Side-chain swaps in a minibinder against the Ada metal binding domain

The binder covers a surface built mainly from a target helix and its neighboring loops, with nonpolar side chains set among histidines and basic residues. The target is the metal binding domain of Ada from Chitinophaga, and the binder is a helical protein of 94 residues. All structures and outcomes here are computed, not measured in a laboratory.

Target sequence: MWYHRDLHWLQLGRLIHQEKITLGGNQSLKIYGTLSCYSGKRMKNANRVFFADEAEAIRNGYRPCAHCRRAAYLNWKLIAGSK

Starting binder: SKPFEERSVEEQLDLLAAAMSDLPGTPPSLSRDYVRRIRAAGDEDARRLIREMSDDFNRHLRNLPLEIQLRFALAVYTGDEAALAAAREAARNQ

A model of the two together, with the target as the first chain:
Amino acid sequence: MWYHRDLHWLQLGRLIHQEKITLGGNQSLKIYGTLSCYSGKRMKNANRVFFADEAEAIRNGYRPCAHCRRAAYLNWKLIAGSK
Amino acid sequence: SKPFEERSVEEQLDLLAAAMSDLPGTPPSLSRDYVRRIRAAGDEDARRLIREMSDDFNRHLRNLPLEIQLRFALAVYTGDEAALAAAREAARNQ
Repeated sequence: MWYHRDLHWLQLGRLIHQEKITLGGNQSLKIYGTLSCYSGKRMKNANRVFFADEAEAIRNGYRPCAHCRRAAYLNWKLIAGSK
Repeated sequence: SKPFEERSVEEQLDLLAAAMSDLPGTPPSLSRDYVRRIRAAGDEDARRLIREMSDDFNRHLRNLPLEIQLRFALAVYTGDEAALAAAREAARNQ
């Protein structure tokens, strides 16, 4: 998991290009989603985090966004409901 | 495409100078001053100054929406001049 505030812009570009970052998230809400959904003007930089994949986001206690990651959200909901 | 770290000093300078060109909130003299200093320097000093230029750009870039920051980052990292021109246009329209 990467904090946006700790990343230099060229380091962020490298990690995205190398597919070492594929998802974004909001650390206040503990929700992850697509980079495009989690790179918008409305999210504060202090809340923004990045993940390599869904497994990393889930390990860090993040749930999928019900809007931009709808299929993942439904699967997460099924797994969470079965506990 | 060739990663930014693998490019020549001149290629790195050209990409950064293009990225900083006409960026809102960035003093026009900043890019010009870096270009002069880097072209006058030896290779090792030029690489250090390029890092300083990139760090200064990072501070100005953070005033833009992250979406635009990512477009600059990817365009410069990969040397995609068309993407870089598009990122500059998006920044001017903020």

Each step applies swaps to the parent, the best binder so far, and the variant replaces it only if predicted to bind better.

Step 1 is Q69L+L70I, in binder helix 4. Gln69 grazes target His4 and Asn45, while Leu70 rests against target Leu12 and Ile16. Predicted binding improves, and the variant becomes the parent. Leu69 brushes target His4 and Leu12, and Ile70 meets target Ile16 and Leu35. The pair probably suits this largely nonpolar patch, though neither swap can be credited alone.

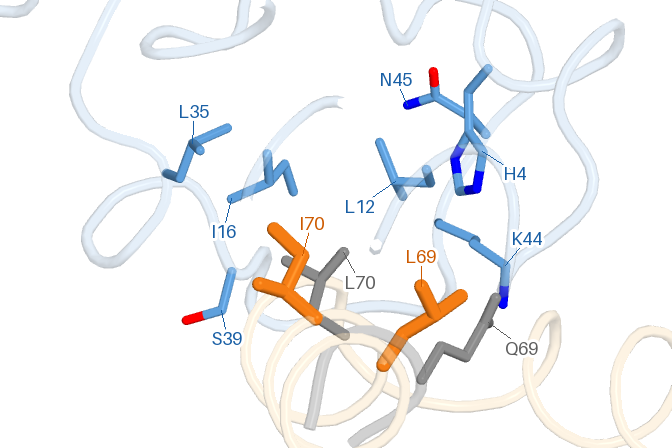
Q69L+L70I near target His4, Leu12, Ile16 and Leu35, with old side chains gray, new ones orange and target residues blue. Throughout, dashed lines are the polar contacts of just the one model drawn; a bond that most other predictions lack is treated as absent in the text.

Step 2 is L64I+A73Q. Leu64, in the loop before helix 4, skims target Met43, and Ala73 lies against target Trp9. The modelled binder may well hold the target far less avidly, so both swaps are dropped. No reliable pose emerges. A polar amide may be unwelcome beside the tryptophan ring, but the loop swap could also contribute.

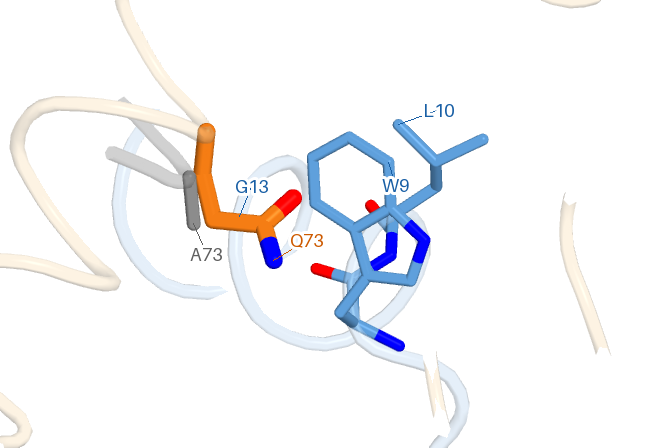
A73Q with target Trp9, Leu10 and Gly13.

Step 3 is R62W+N63I+Y77V. In helix 3, Arg62 touches target Lys44 and Asn63 has no stable partner; Tyr77 in helix 4 covers target Arg14 and His17. The variant shows poorer predicted binding. Trp62 meets target Asn45, Ile63 stays unengaged, and Val77 keeps the tyrosine's partners while adding target Gly13. A large hydrophobic ring may fit poorly in the polar surroundings of position 62.

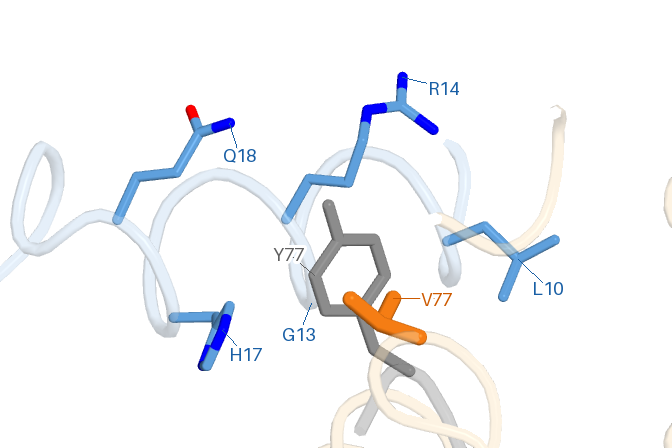
Y77V with target Gly13, Arg14 and His17.

Step 4 is L64F+F72M+L74V. Leu64 and Phe72 lightly touch target Met43 and Trp9, respectively, and Leu74 spans target Gly13, Ile16 and His17. By prediction this is likely a wash, and the parent stays. Phe64 finds no steady partner, Met72 still grazes Trp9, and Val74 loses only His17. The contacts given up seem to be peripheral.

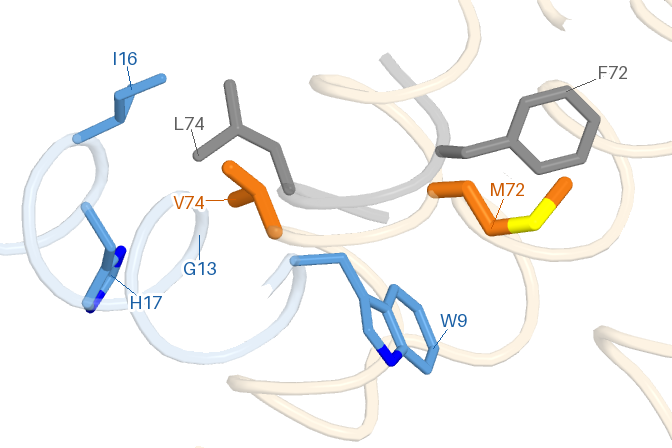
F72M+L74V with target Trp9, Gly13, Ile16 and His17.

Step 5 is L66N+E67Y+I70F, in helix 4. Leu66 contacts target Arg48 and Phe50, Glu67 target Ser36, and Ile70 target Ile16 and Leu35. The variant is computed to bind about as favorably as the parent. The pose shifts: Asn66 loses Phe50, Tyr67 adds target Tyr38 and Lys41, and Phe70 adds Ser36. The aromatic gains may offset losses that include binder Ala73's contact with target Trp9.

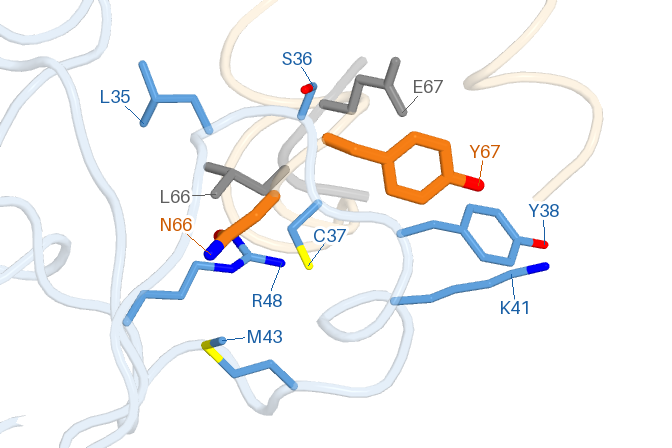
L66N+E67Y with target Ser36, Tyr38, Lys41 and Arg48.

Step 6 is N63M+V76F. Asn63 has no lasting target contact, and Val76 in helix 4 sits against target Trp9 and Leu10. Predicted binding is essentially preserved. Met63 is also unengaged, and Phe76 keeps Trp9 but not Leu10, so the extra bulk apparently buys nothing.

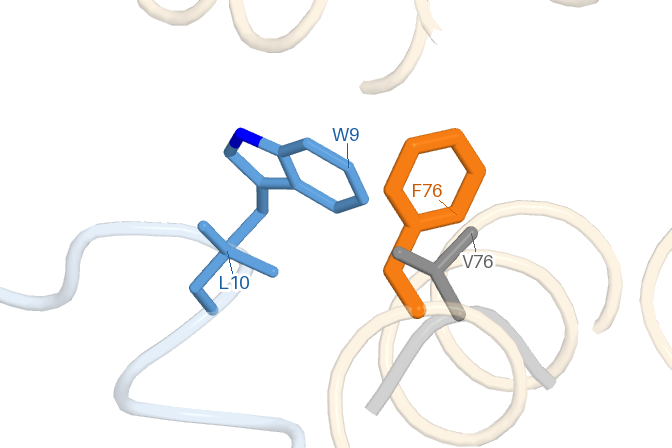
V76F with target Trp9 and Leu10.

Step 7 is F4L+R62Y. Phe4, in the binder's N-terminal loop, leans on target Leu10, and Arg62 on target Lys44. The binder is expected to bind less avidly. Leu4 keeps its partner, while Tyr62 contacts target His4 and Asn45 and forms hydrogen bonds involving Asn45 and the target Leu7 backbone. These added contacts do not explain the decline.

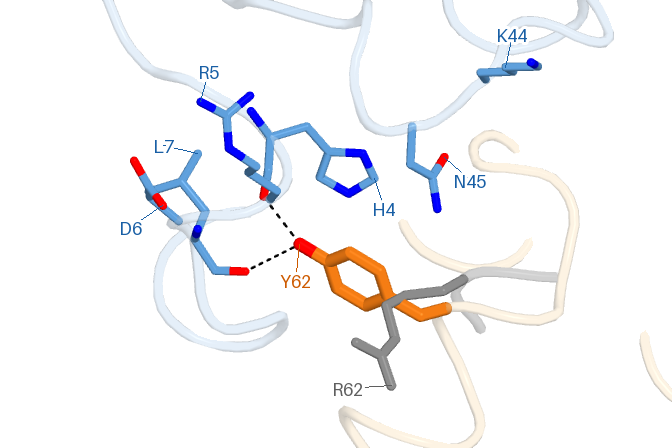
R62Y with target His4, Leu7, Lys44 and Asn45.

Step 8 is L61V+A73E. Leu61 in helix 3 and Ala73 both press on target Trp9. The variant shows much poorer computed binding. Val61 no longer reaches the ring, and binder Ser54 loses its hydrogen bonds to Trp9. Glu73 touches target Trp9 and Leu10 and hydrogen bonds to the backbone of Leu10 and Gly13, but this probably cannot repay placing a charge in a nonpolar site.

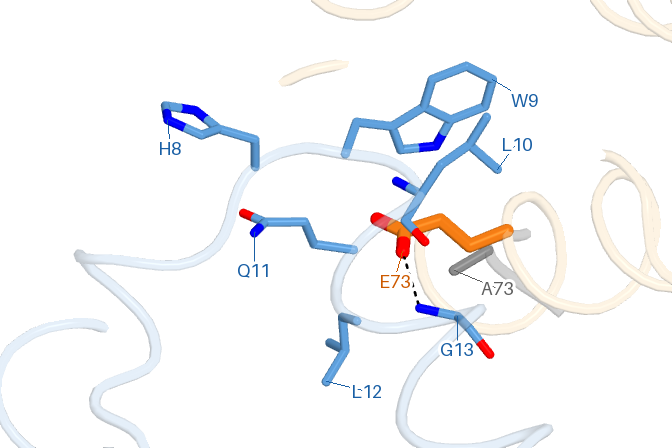
A73E with target Trp9, Leu10 and Gly13.

Step 9 is D55L+A73K. Asp55 in helix 3 hydrogen bonds to target His8, and Ala73 abuts target Trp9. The pair is likely a major setback for predicted binding. The complex cannot be placed with confidence. Either charge at position 73 has now accompanied a steep decline, which suggests that polarity is the problem, although the leucine also removes a hydrogen-bonding group.

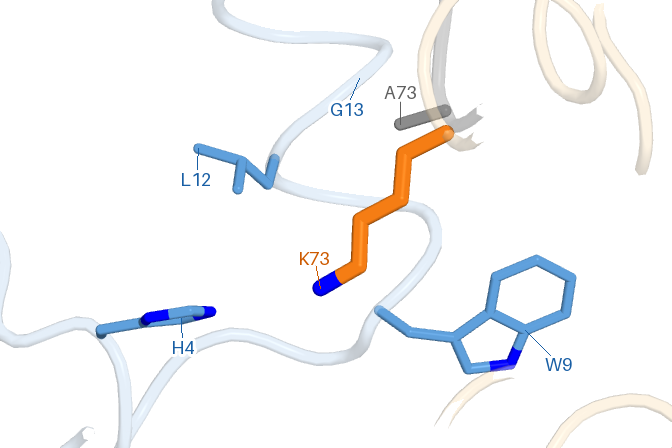
A73K with target Trp9, Leu12 and Gly13.

Step 10 is L16K+L61Q+L74Q. Leu16 in helix 1 and Leu61 contact target Trp9, and Leu74 covers target Gly13, Ile16 and His17. In the modelled complex, the variant is predicted to bind far less favorably than the parent. Lys16 and Gln61 both leave Trp9, and Gln74 retains only Ile16. The polar replacements presumably strip away hydrophobic packing.

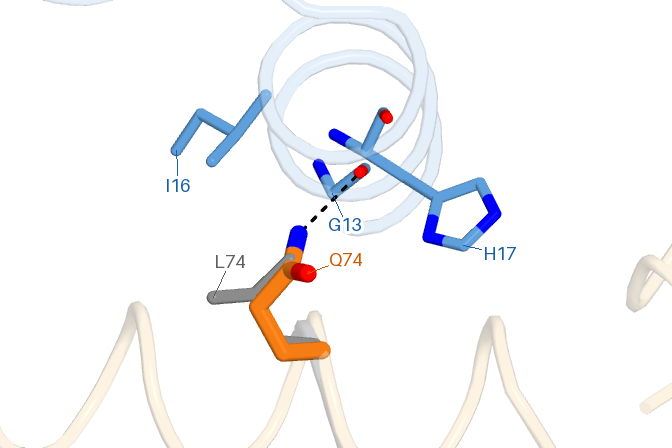
L74Q with target Gly13, Ile16 and His17.

Step 11 is S54A+A73I+Y77M. Ser54 in helix 3 hydrogen bonds to target Trp9, Ala73 touches the same residue, and Tyr77 lies over target Arg14 and His17. Predicted binding improves, and this variant becomes the parent. In a shifted pose, Ala54 disengages, Ile73 contacts target Trp9 and Leu12, and Met77 adds target Gly13. Binder Phe4 and Glu5 gain target Trp9 and Leu10, respectively. Fuller nonpolar packing along the target helix plausibly outweighs the lost hydrogen bonds, though no swap is isolated.

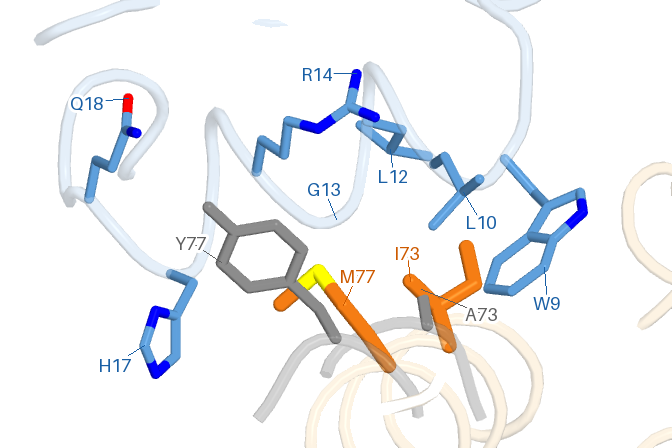
A73I+Y77M with target Trp9, Leu12, Gly13, Arg14 and His17.

Step 12 is L61I+R62E+E67D. Leu61 touches target Trp9 and Glu67 target Ser36. Arg62 now lies against target His4, Arg5 and Asn45, with backbone-mediated hydrogen bonds to target Leu7, Asn45 and Arg48. The modelled binder may well bind just as before, so the parent is kept. Ile61 holds Trp9 and Glu62 keeps only Asn45, while Asp67 forms a salt bridge with target Lys41 that may compensate.

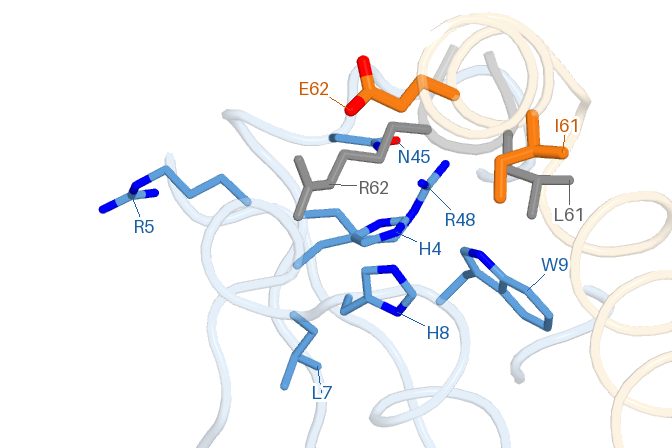
L61I+R62E with target His4, Arg5, Trp9 and Asn45.

Step 13 is E5R+E67K+I73T. Glu5, in the N-terminal loop, touches target Leu10 and forms a salt bridge with target Arg14. Glu67 contacts target Ser36, and Ile73 target Trp9 and Leu12. The variant shows far poorer predicted binding. With no dependable pose, the cause is uncertain: the new positive charges may repel target Arg14 and Lys41, and threonine makes position 73 smaller and more polar.

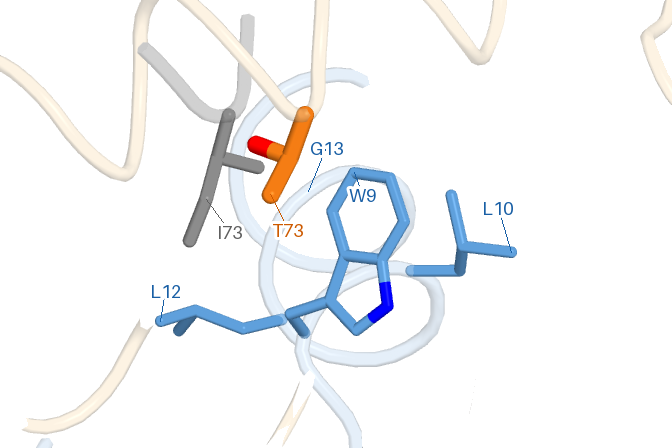
I73T with target Trp9 and Leu12.

Step 14 is E5Y+I70M. Glu5 engages target Leu10 and Arg14, and Ile70 target Ile16 and Leu35. This is likely a large setback in computed binding. Tyr5 has no steady partner. Met70 keeps its contacts, but nearby binder Leu69, Leu74 and Met77 lose target His4, Ile16 and Arg14, respectively. The missing salt bridge, a loosened helix 4, or both could be responsible.

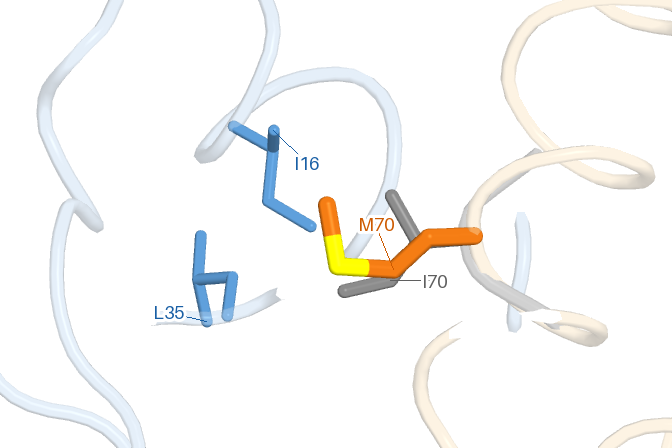
I70M with target Ile16 and Leu35.

Step 15 is P65D+L74Y. Pro65, in the loop before helix 4, touches target Lys41, and Leu74 target Ile16. The variant is predicted to bind less favorably than the parent. Asp65 stays against Lys41 without forming a salt bridge. Tyr74 loses steady contact, and binder Met77 leaves target His17, so the ring may be too bulky here.

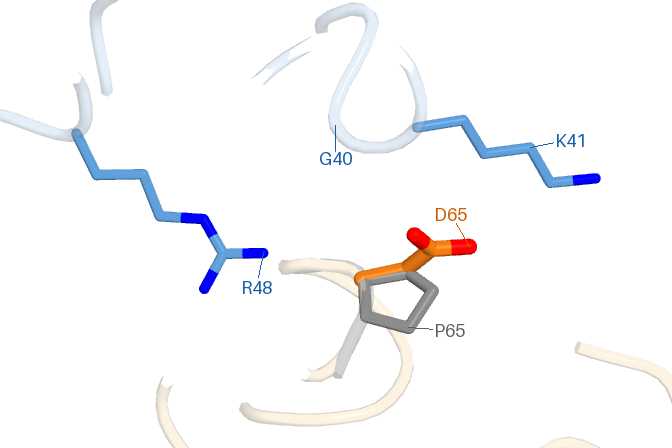
P65D with target Gly40, Lys41 and Arg48.

Step 16 is E5Q+N58Q+L64V. Glu5 pairs with target Arg14, and the Leu64 backbone hydrogen bonds to target Arg48. Asn58 in helix 3 contacts target His8 and Trp9 and hydrogen bonds to the Trp9 backbone. Predicted binding is severely impaired. No trustworthy pose is found. Neutralizing position 5 forfeits the salt bridge, and the longer amide at 58 may overshoot its partner.

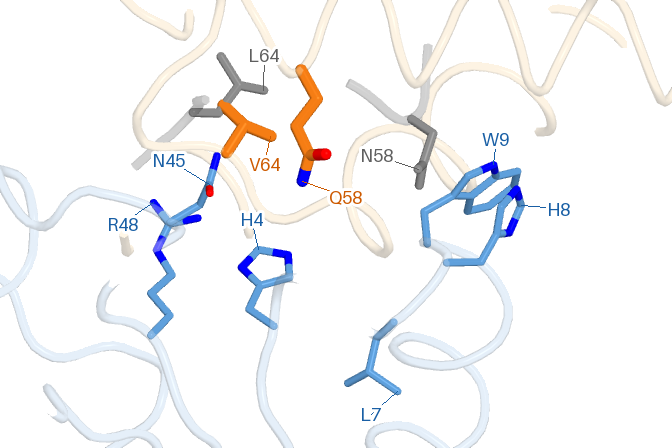
N58Q+L64V, laid onto the parent's pose, with target His8, Trp9 and Arg48.

Step 17 is R62L+V76F. Arg62 makes its extensive contacts around target His4 and Asn45, and Val76 touches target Trp9. The binder is expected to bind far less avidly. Leu62 retains only His4, Phe76 keeps Trp9, and the bond from binder Leu64 to target Arg48 disappears. Since V76F was tolerated in an earlier parent, suspicion falls on the nonpolar residue at 62.

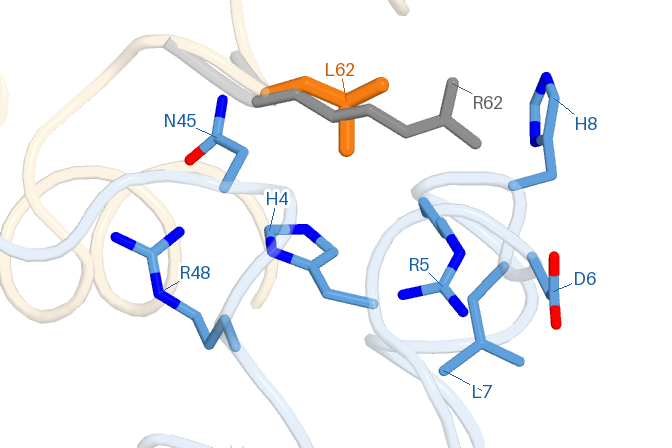
R62L with target His4, Arg5, Leu7 and Asn45.

The best design is the step 11 variant, which carries S54A+Q69L+L70I+A73I+Y77M and is predicted to bind far better than the start, with a confidently modelled interface.

Final binder: SKPFEERSVEEQLDLLAAAMSDLPGTPPSLSRDYVRRIRAAGDEDARRLIREMADDFNRHLRNLPLEILIRFILAVMTGDEAALAAAREAARNQ

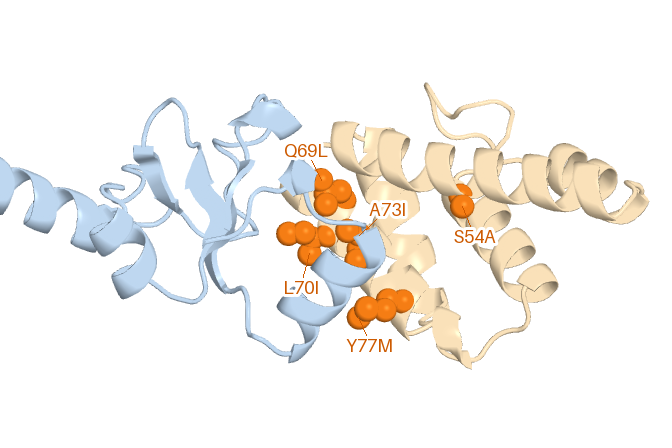
The final complex, with the target pale blue, the binder pale orange and side chains that differ from the start as orange spheres.

The predictions favor a nonpolar binder face along the target helix, though the combined swaps leave individual contributions uncertain. Target Trp9 is the center, enclosed by binder Phe4, Phe57, Asn58, Leu61, Ile73 and Val76. Position 73 does best with isoleucine, and position 61 with leucine or isoleucine. Ile70 and a compact aliphatic residue at 74 cover target Ile16, Leu69 meets target His4, and Met77 lies across target Gly13, Arg14 and His17.

Around this core, the predictions favor an acid at binder position 5 facing target Arg14, asparagine at 58, and a polar residue at 62, where arginine makes the fullest contacts and glutamate is tolerated alongside other swaps. They disfavor polar or charged residues at 73, glutamine at 61 or 74, tyrosine at 74, hydrophobic or aromatic residues at 62, and positive charges at 5 and 67.